# Minibinder design against a Gigaspora LAGLIDADG endonuclease

The target is a LAGLIDADG endonuclease from Gigaspora.

Target sequence: MSVNNAMMPLQGYIVWRSLATSTYEDITLEFVKNHLGLYYIKYMETFVIFTIPNVGEILNIRDGSTVTPNCFILFRREVRLCISSIGLRIGRTALSRHMSNIWQDLRINEPNLVDLFREVANNAARTFNDQRLRIRLIDGSHL

Starting binder sequence: SIKEEAKKVYEEIEKAAKNASGEFKDIVSDAKQLYEVMSSIKNPKVLQKILETFQNVLERLKKEQ

The two are predicted to dock like this:
Amino acid sequence: MSVNNAMMPLQGYIVWRSLATSTYEDITLEFVKNHLGLYYIKYMETFVIFTIPNVGEILNIRDGSTVTPNCFILFRREVRLCISSIGLRIGRTALSRHMSNIWQDLRINEPNLVDLFREVANNAARTFNDQRLRIRLIDGSHL
Amino acid sequence: SIKEEAKKVYEEIEKAAKNASGEFKDIVSDAKQLYEVMSSIKNPKVLQKILETFQNVLERLKKEQ
Repeated sequence: MSVNNAMMPLQGYIVWRSLATSTYEDITLEFVKNHLGLYYIKYMETFVIFTIPNVGEILNIRDGSTVTPNCFILFRREVRLCISSIGLRIGRTALSRHMSNIWQDLRINEPNLVDLFREVANNAARTFNDQRLRIRLIDGSHL
Repeated sequence: SIKEEAKKVYEEIEKAAKNASGEFKDIVSDAKQLYEVMSSIKNPKVLQKILETFQNVLERLKKEQ
């Protein structure tokens, strides 16, 4: 099931603030914000609504890991979801280059968003550890 | 549903916007644009973000009224 995000055509007025731009291998990705405080990934004339994952979503990532993803991995995952929703295919190496470039710009131009990703990643890690402790308490034969 | 709840909040935004000062023009315009594309959005996570965004806009408009 693909994620269907809004695709708003550019309306020819300057209501969007560009926060980051990355050009690599002839693909240009932009990270932009509107007056409502919504974030978008912009590719050519297409805008895709970008959202921040909640703790529940992070804990449901099923990759066999014994740890939760760090904030950069979470950010990259959300961007990949956005670009996949419009059928844009970017290889893993090229995507990592784009994400590094964009993340670095965001640390300067929108530090509160970076802080939100750190916060949600830390909260997910704490919740994950608490869930392991609760499992041990329920299995009282070992406590 | 989330769409129906968001629509109700947007209708309150339109009512509050009738008397909004010019400083809210961009916010109201962006909200209308978002509402117009909401019908094509299926992702409940995105719809929830839209609802929260509309709620915040309405709160800001009511404070300035």

All structures and binding outcomes here are predictions from modeled complexes, not measurements.

## Step 1: Thr53Ala

Thr53Ala, in the binder's third helix, gives a poorer predicted binder. Threonine rests against target Leu36 and Leu38, whereas alanine reaches only Leu36. Other contacts also disappear, including the salt bridge from binder Lys45 to target Glu78. Alanine is probably too small to cover the leucine pair, and the starting design remains the parent sequence.

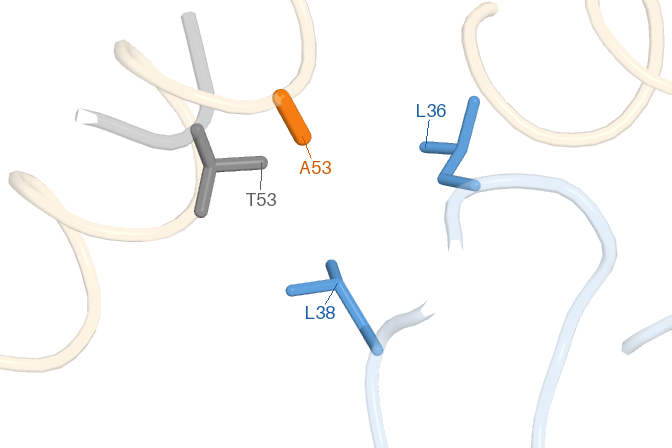
Thr53Ala, with the old side chain in gray, the new one in orange, and target Leu36 and Leu38 in blue. Here and below, any dashes link polar atoms that lie close in one sampled model; the text counts only contacts that most of the models share.

## Step 2: Gln33Trp, Leu34Tyr and Lys42Tyr

Together, Gln33Trp, Leu34Tyr and Lys42Tyr cause a large predicted loss. In the parent's second helix, Gln33 grazes target Gln11 and Tyr13, and Leu34 lies against target Leu36 and Leu38. Binder Lys42, in a loop, has no stable partner. The variant cannot be placed reliably on the target, so crowding by the aromatic rings is only a possible cause.

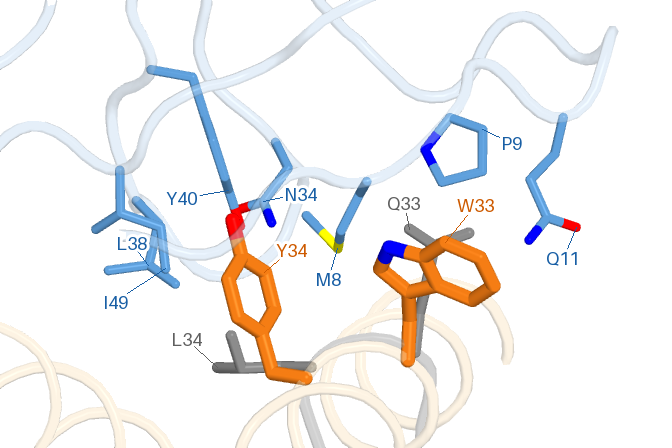
Leu34Tyr and Gln33Trp overlaid on the parent's pose, near target Gln11, Leu38 and Tyr40.

## Step 3: Ala31Leu, Gln33Met and Val37Met

With Ala31Leu, Gln33Met and Val37Met, the design is predicted to bind far more weakly. Beforehand, binder Ala31 just reaches target Leu36, binder Gln33 makes only glancing contact, and binder Val37 meets target Met8. The variant has no dependable binding position, so its contacts cannot show which of these second-helix mutations is responsible.

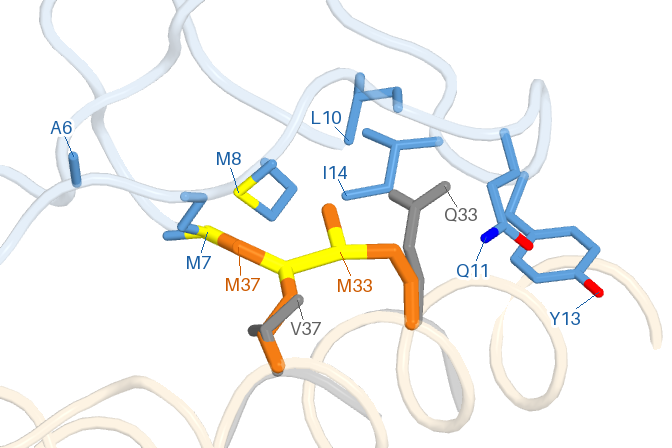
Gln33Met and Val37Met with target Met7, Met8, Gln11 and Tyr13.

## Step 4: Leu34Ala

The predicted effect of Leu34Ala is strongly negative. The mutation trims away the side chain that covers target Leu36 and Leu38, and no well-defined complex emerges. The starting design appears to depend on this hydrophobic contact, and it stays the parent sequence.

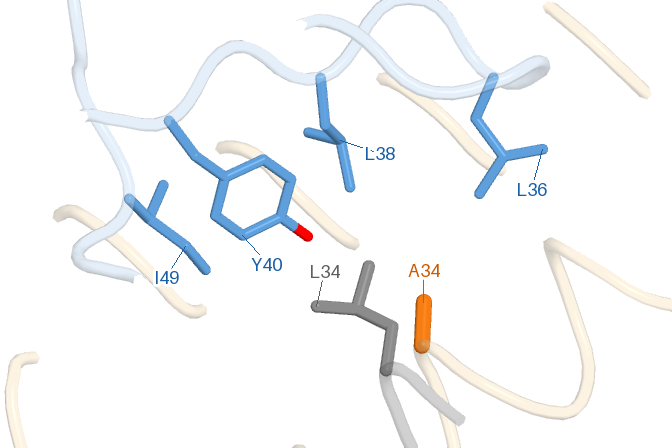
Leu34Ala with target Leu36, Leu38, Tyr40 and Ile49.

## Step 5: Asp26Asn, Gln33Ile and Lys45Arg

Combining Asp26Asn, Gln33Ile and Lys45Arg gives a better predicted binder. Binder Asn26 keeps the aspartate's contact with target His35 and adds a hydrogen bond to it. Where glutamine hardly engaged, Ile33 settles against target Leu10, Tyr13 and Ile14, a nonpolar patch suited to isoleucine.

On the third helix, Arg45 preserves lysine's hydrogen bond to target Thr51 and its salt bridges to Glu57 and Glu78. With more hydrogen bond donors available, it also bonds to the backbone of target Ile52. Any of the three mutations may contribute, and all enter the parent sequence.

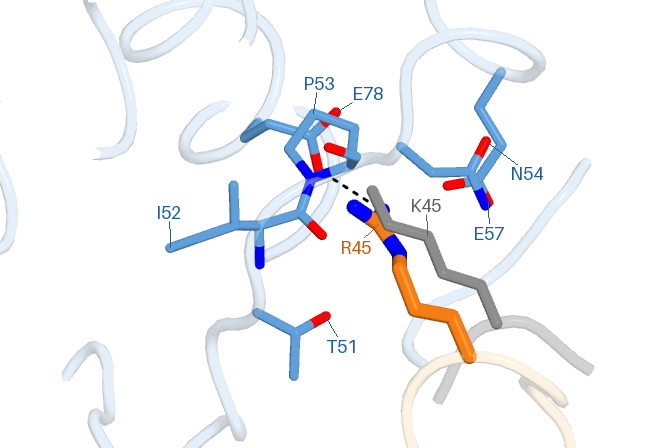
Lys45Arg with target Thr51, Ile52, Pro53, Glu57 and Glu78.

## Step 6: Asn26His, Asn43His and Ile50Phe

The variant carrying Asn26His, Asn43His and Ile50Phe is inferior by the score. Binder His26 still touches target His35 but lacks the hydrogen bond, while His43 in the binder's loop retains the bond to target Asn5. Binder Phe50 meets target Ile49 more fully than isoleucine did. The missing bond may outweigh the extra packing, though no mutation is tested alone.

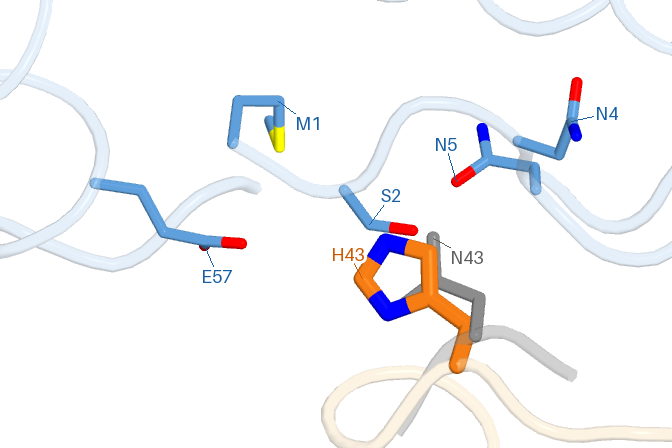
Asn43His with target Asn4, Asn5 and Glu57.

## Step 7: Asp30His

Asp30His, in the second helix, brings a large predicted loss. The aspartate hydrogen bonds to both the side chain and the backbone of target His35. Histidine bonds to target Asn34 and Tyr40 instead, the binder shifts, and its Asn26 no longer rests on target His35. The small carboxylate seems to hold the helix against this target loop in a way the new bonds cannot.

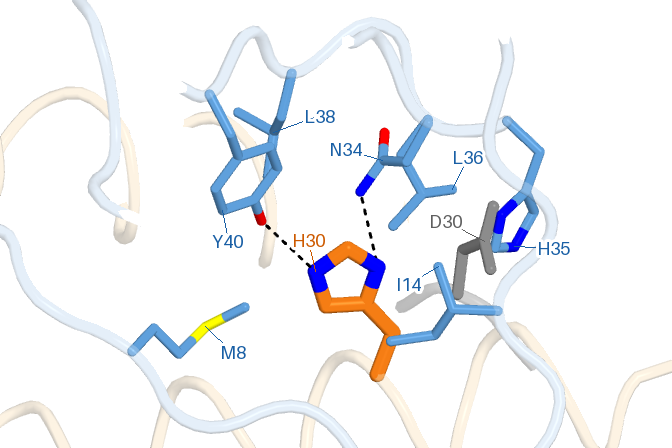
Asp30His with target Asn34, His35, Leu36 and Tyr40.

## Step 8: Leu34Ala

Made in the current parent sequence, Leu34Ala is a predicted gain. Here binder Leu34 leans only on target Leu38, and alanine merely brushes target Leu38 and Tyr40. In exchange, binder Asp30 gains packing and a hydrogen bond with target Trp16, and binder Ile50 closes against target Ile49.

The same mutation is strongly unfavorable in step 4, so its effect depends on the background. Perhaps the step 5 mutations supply enough grip to make leucine dispensable, and removing its bulk lets other residues seat better. Ala34 is carried forward.

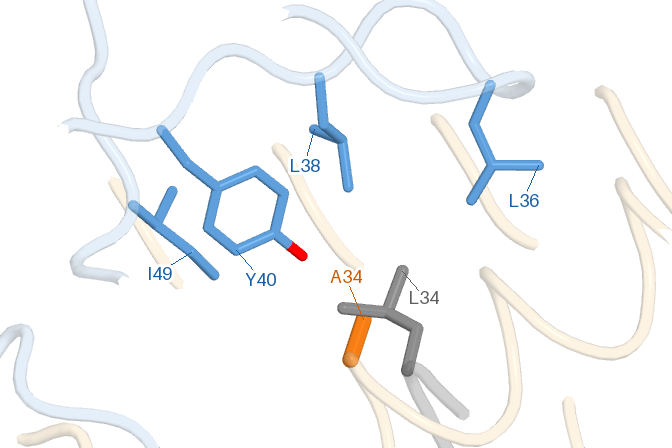
Leu34Ala beside target Leu36, Leu38, Tyr40 and Ile49.

## Step 9: Asp30Leu, Ile33Lys and Ala34Arg

Asp30Leu, Ile33Lys and Ala34Arg make a far poorer predicted binder. Leucine cannot reproduce the hydrogen bonds from binder Asp30 to target Trp16 and His35. Lysine puts a charge where isoleucine met target Ile14 and Trp16, and arginine adds another near target Leu38. Each is a plausible liability, but the modeled complex is too uncertain to confirm any.

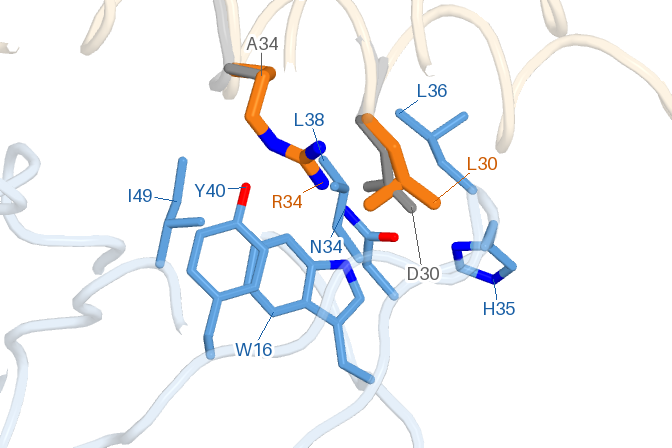
Asp30Leu and Ala34Arg overlaid on the parent's pose, near target Trp16, His35 and Leu38.

## Step 10: Asn26Ser, Ala34Ile and Ile41Met

The predicted effect of Asn26Ser, Ala34Ile and Ile41Met is negative. Binder Ile34 regains contact with target Leu38, and Met41 reaches from the binder's loop to target Asn5 and Ile49. However, the shorter Ser26 nearly loses touch with target His35, and binder Asp30 lets go of target Trp16 and Asn34. This fits the idea that bulk at binder position 34 competes with the Trp16 contact, without isolating it.

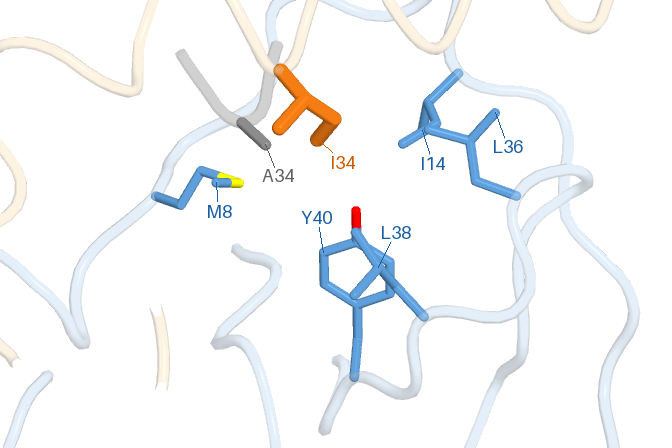
Ala34Ile with target Leu36, Leu38 and Tyr40.

## Step 11: Val28Ile, Ile41Met and Arg60Glu

With Val28Ile, Ile41Met and Arg60Glu, the design is predicted to bind more tightly. Binder positions 28 and 60, in the second and third helices, have no lasting target contact before or after, and position 41 still only skims target Ile49. Binder Val57 gains contact with target Leu36, but the mutated residues' own contacts do not explain the result. All three mutations join the parent sequence.

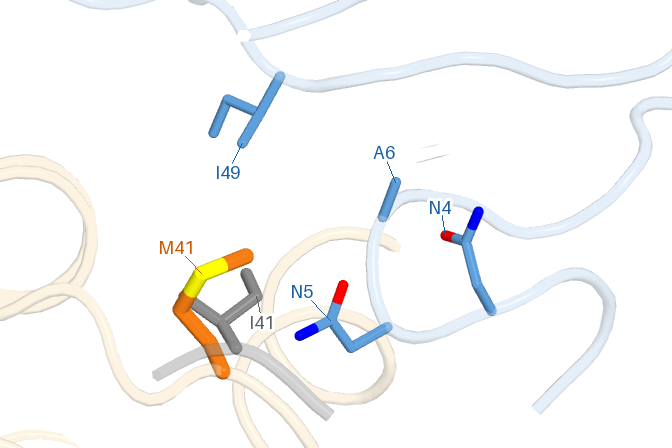
Ile41Met with target Asn4, Asn5, Ala6 and Ile49.

## Step 12: Ala31Ser, Ser40Glu and Ile50Ala

Ala31Ser, Ser40Glu and Ile50Ala leave predicted binding essentially unchanged. Binder position 31 stays at the fringe of target Leu36, Glu40 gives up serine's hydrogen bond to the backbone of target Asn5, and Ala50 no longer reaches target Ile49. The binder shifts, bringing its Val37 against target Tyr40, Phe47 and Val48, which may compensate. The parent sequence is kept.

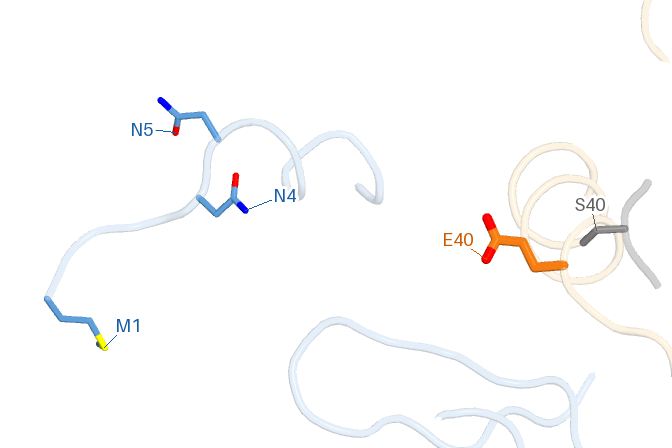
Ser40Glu with target Met1, Asn4 and Asn5.

## Step 13: Asp30Glu, Lys49Met and Thr53Ser

The combination of Asp30Glu, Lys49Met and Thr53Ser is far inferior by the score. Glutamate keeps the charge of binder Asp30 but may be too long for its bonds to target Trp16 and His35. Methionine replaces a lysine lying along target Leu38 and Thr51, and serine removes a methyl group beside target Leu36 and Leu38. Without a reliable placement for the variant, these remain possible causes.

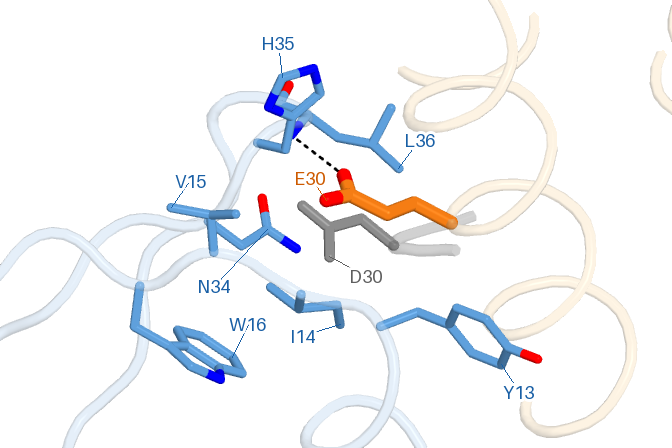
Asp30Glu with target Trp16, Asn34, His35 and Leu36.

## Step 14: Val46Asp

Val46Asp, in the third helix, yields a much poorer predicted binder. Like valine, aspartate touches target Ile49, and it adds a hydrogen bond to target Thr51. Yet the binder moves, and its Arg45 loses the bond to that threonine's backbone. Placing a charge against a nonpolar side chain probably costs more than the new bond returns.

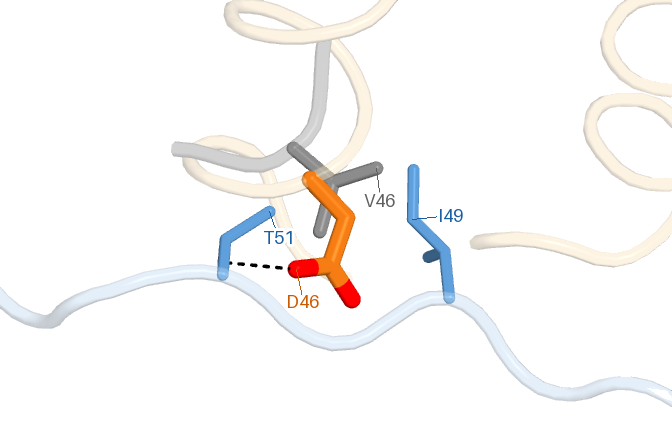
Val46Asp with target Ile49 and Thr51.

## Step 15: Arg45His, Thr53Ile and Val57Ile

A large predicted loss follows Arg45His, Thr53Ile and Val57Ile, all in the third helix. Histidine is shorter than arginine and mostly neutral, so it is unlikely to bridge target Glu57 and Glu78. The isoleucines add bulk at positions already touching target Leu36. The variant's position on the target is unresolved, and the effects cannot be separated.

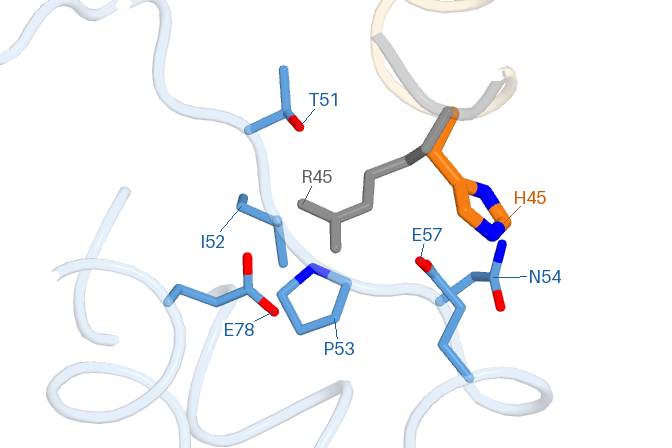
Arg45His overlaid on the parent's pose, near target Thr51, Glu57 and Glu78.

## Step 16: Val37Met

The Val37Met variant is predicted to bind more weakly. Valine contacts target Met7, and methionine extends this to target Tyr40 and Ile49. Meanwhile binder Asp30 loses its hold on target Trp16 and its packing against target His35. The longer side chain may gain local contact by displacing the rest of the second helix, and Val37 is retained.

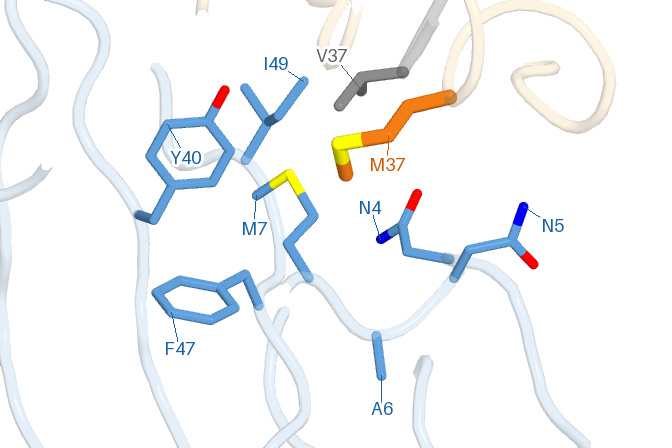
Val37Met with target Met7, Tyr40 and Ile49.

## The resulting design

The best design is the one from step 11, a far better predicted binder than the start, with a confidently modeled interface. It carries Asp26Asn, Val28Ile, Gln33Ile, Leu34Ala, Ile41Met, Lys45Arg and Arg60Glu.

Final binder sequence: SIKEEAKKVYEEIEKAAKNASGEFKNIISDAKIAYEVMSSMKNPRVLQKILETFQNVLEELKKEQ

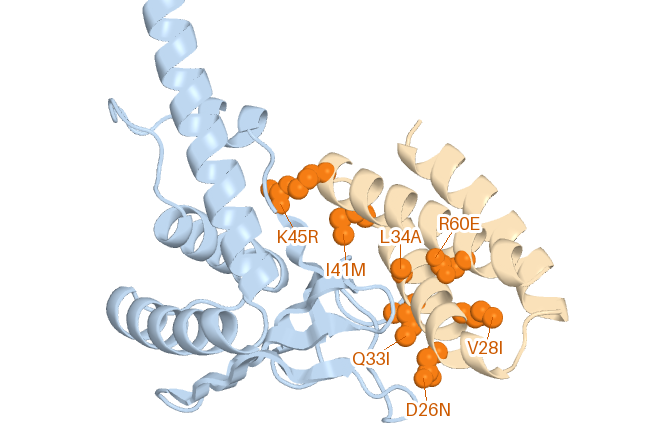
The whole final complex, with the target in pale blue, the binder in pale orange and the side chains that differ from the start as orange spheres.

## What this target wants from a binder

The predictions favor two polar anchors on the binder. One is aspartate at position 30, hydrogen bonded to target Trp16 and His35. Every variant replacing it fares far worse, although only histidine is tested alone. The other is a long, positive side chain at position 45, arginine in the best design, reaching target Thr51, Glu57 and Glu78.

Between the anchors, the models favor modestly sized side chains making nonpolar contacts: binder Ile33 on target Met7, Ile14 and Trp16, binder Val37 on target Met7, binder Val46 on target Ile49, and binder Thr53 on target Leu36 and Leu38. Binder position 34 prefers leucine in the starting design, but alanine once Asn26, Ile33 and Arg45 are present.

The predictions argue against a negative charge at binder position 46, a smaller residue at 53 and methionine at 37. Added contacts tend to bring no predicted gain when they disturb either anchor.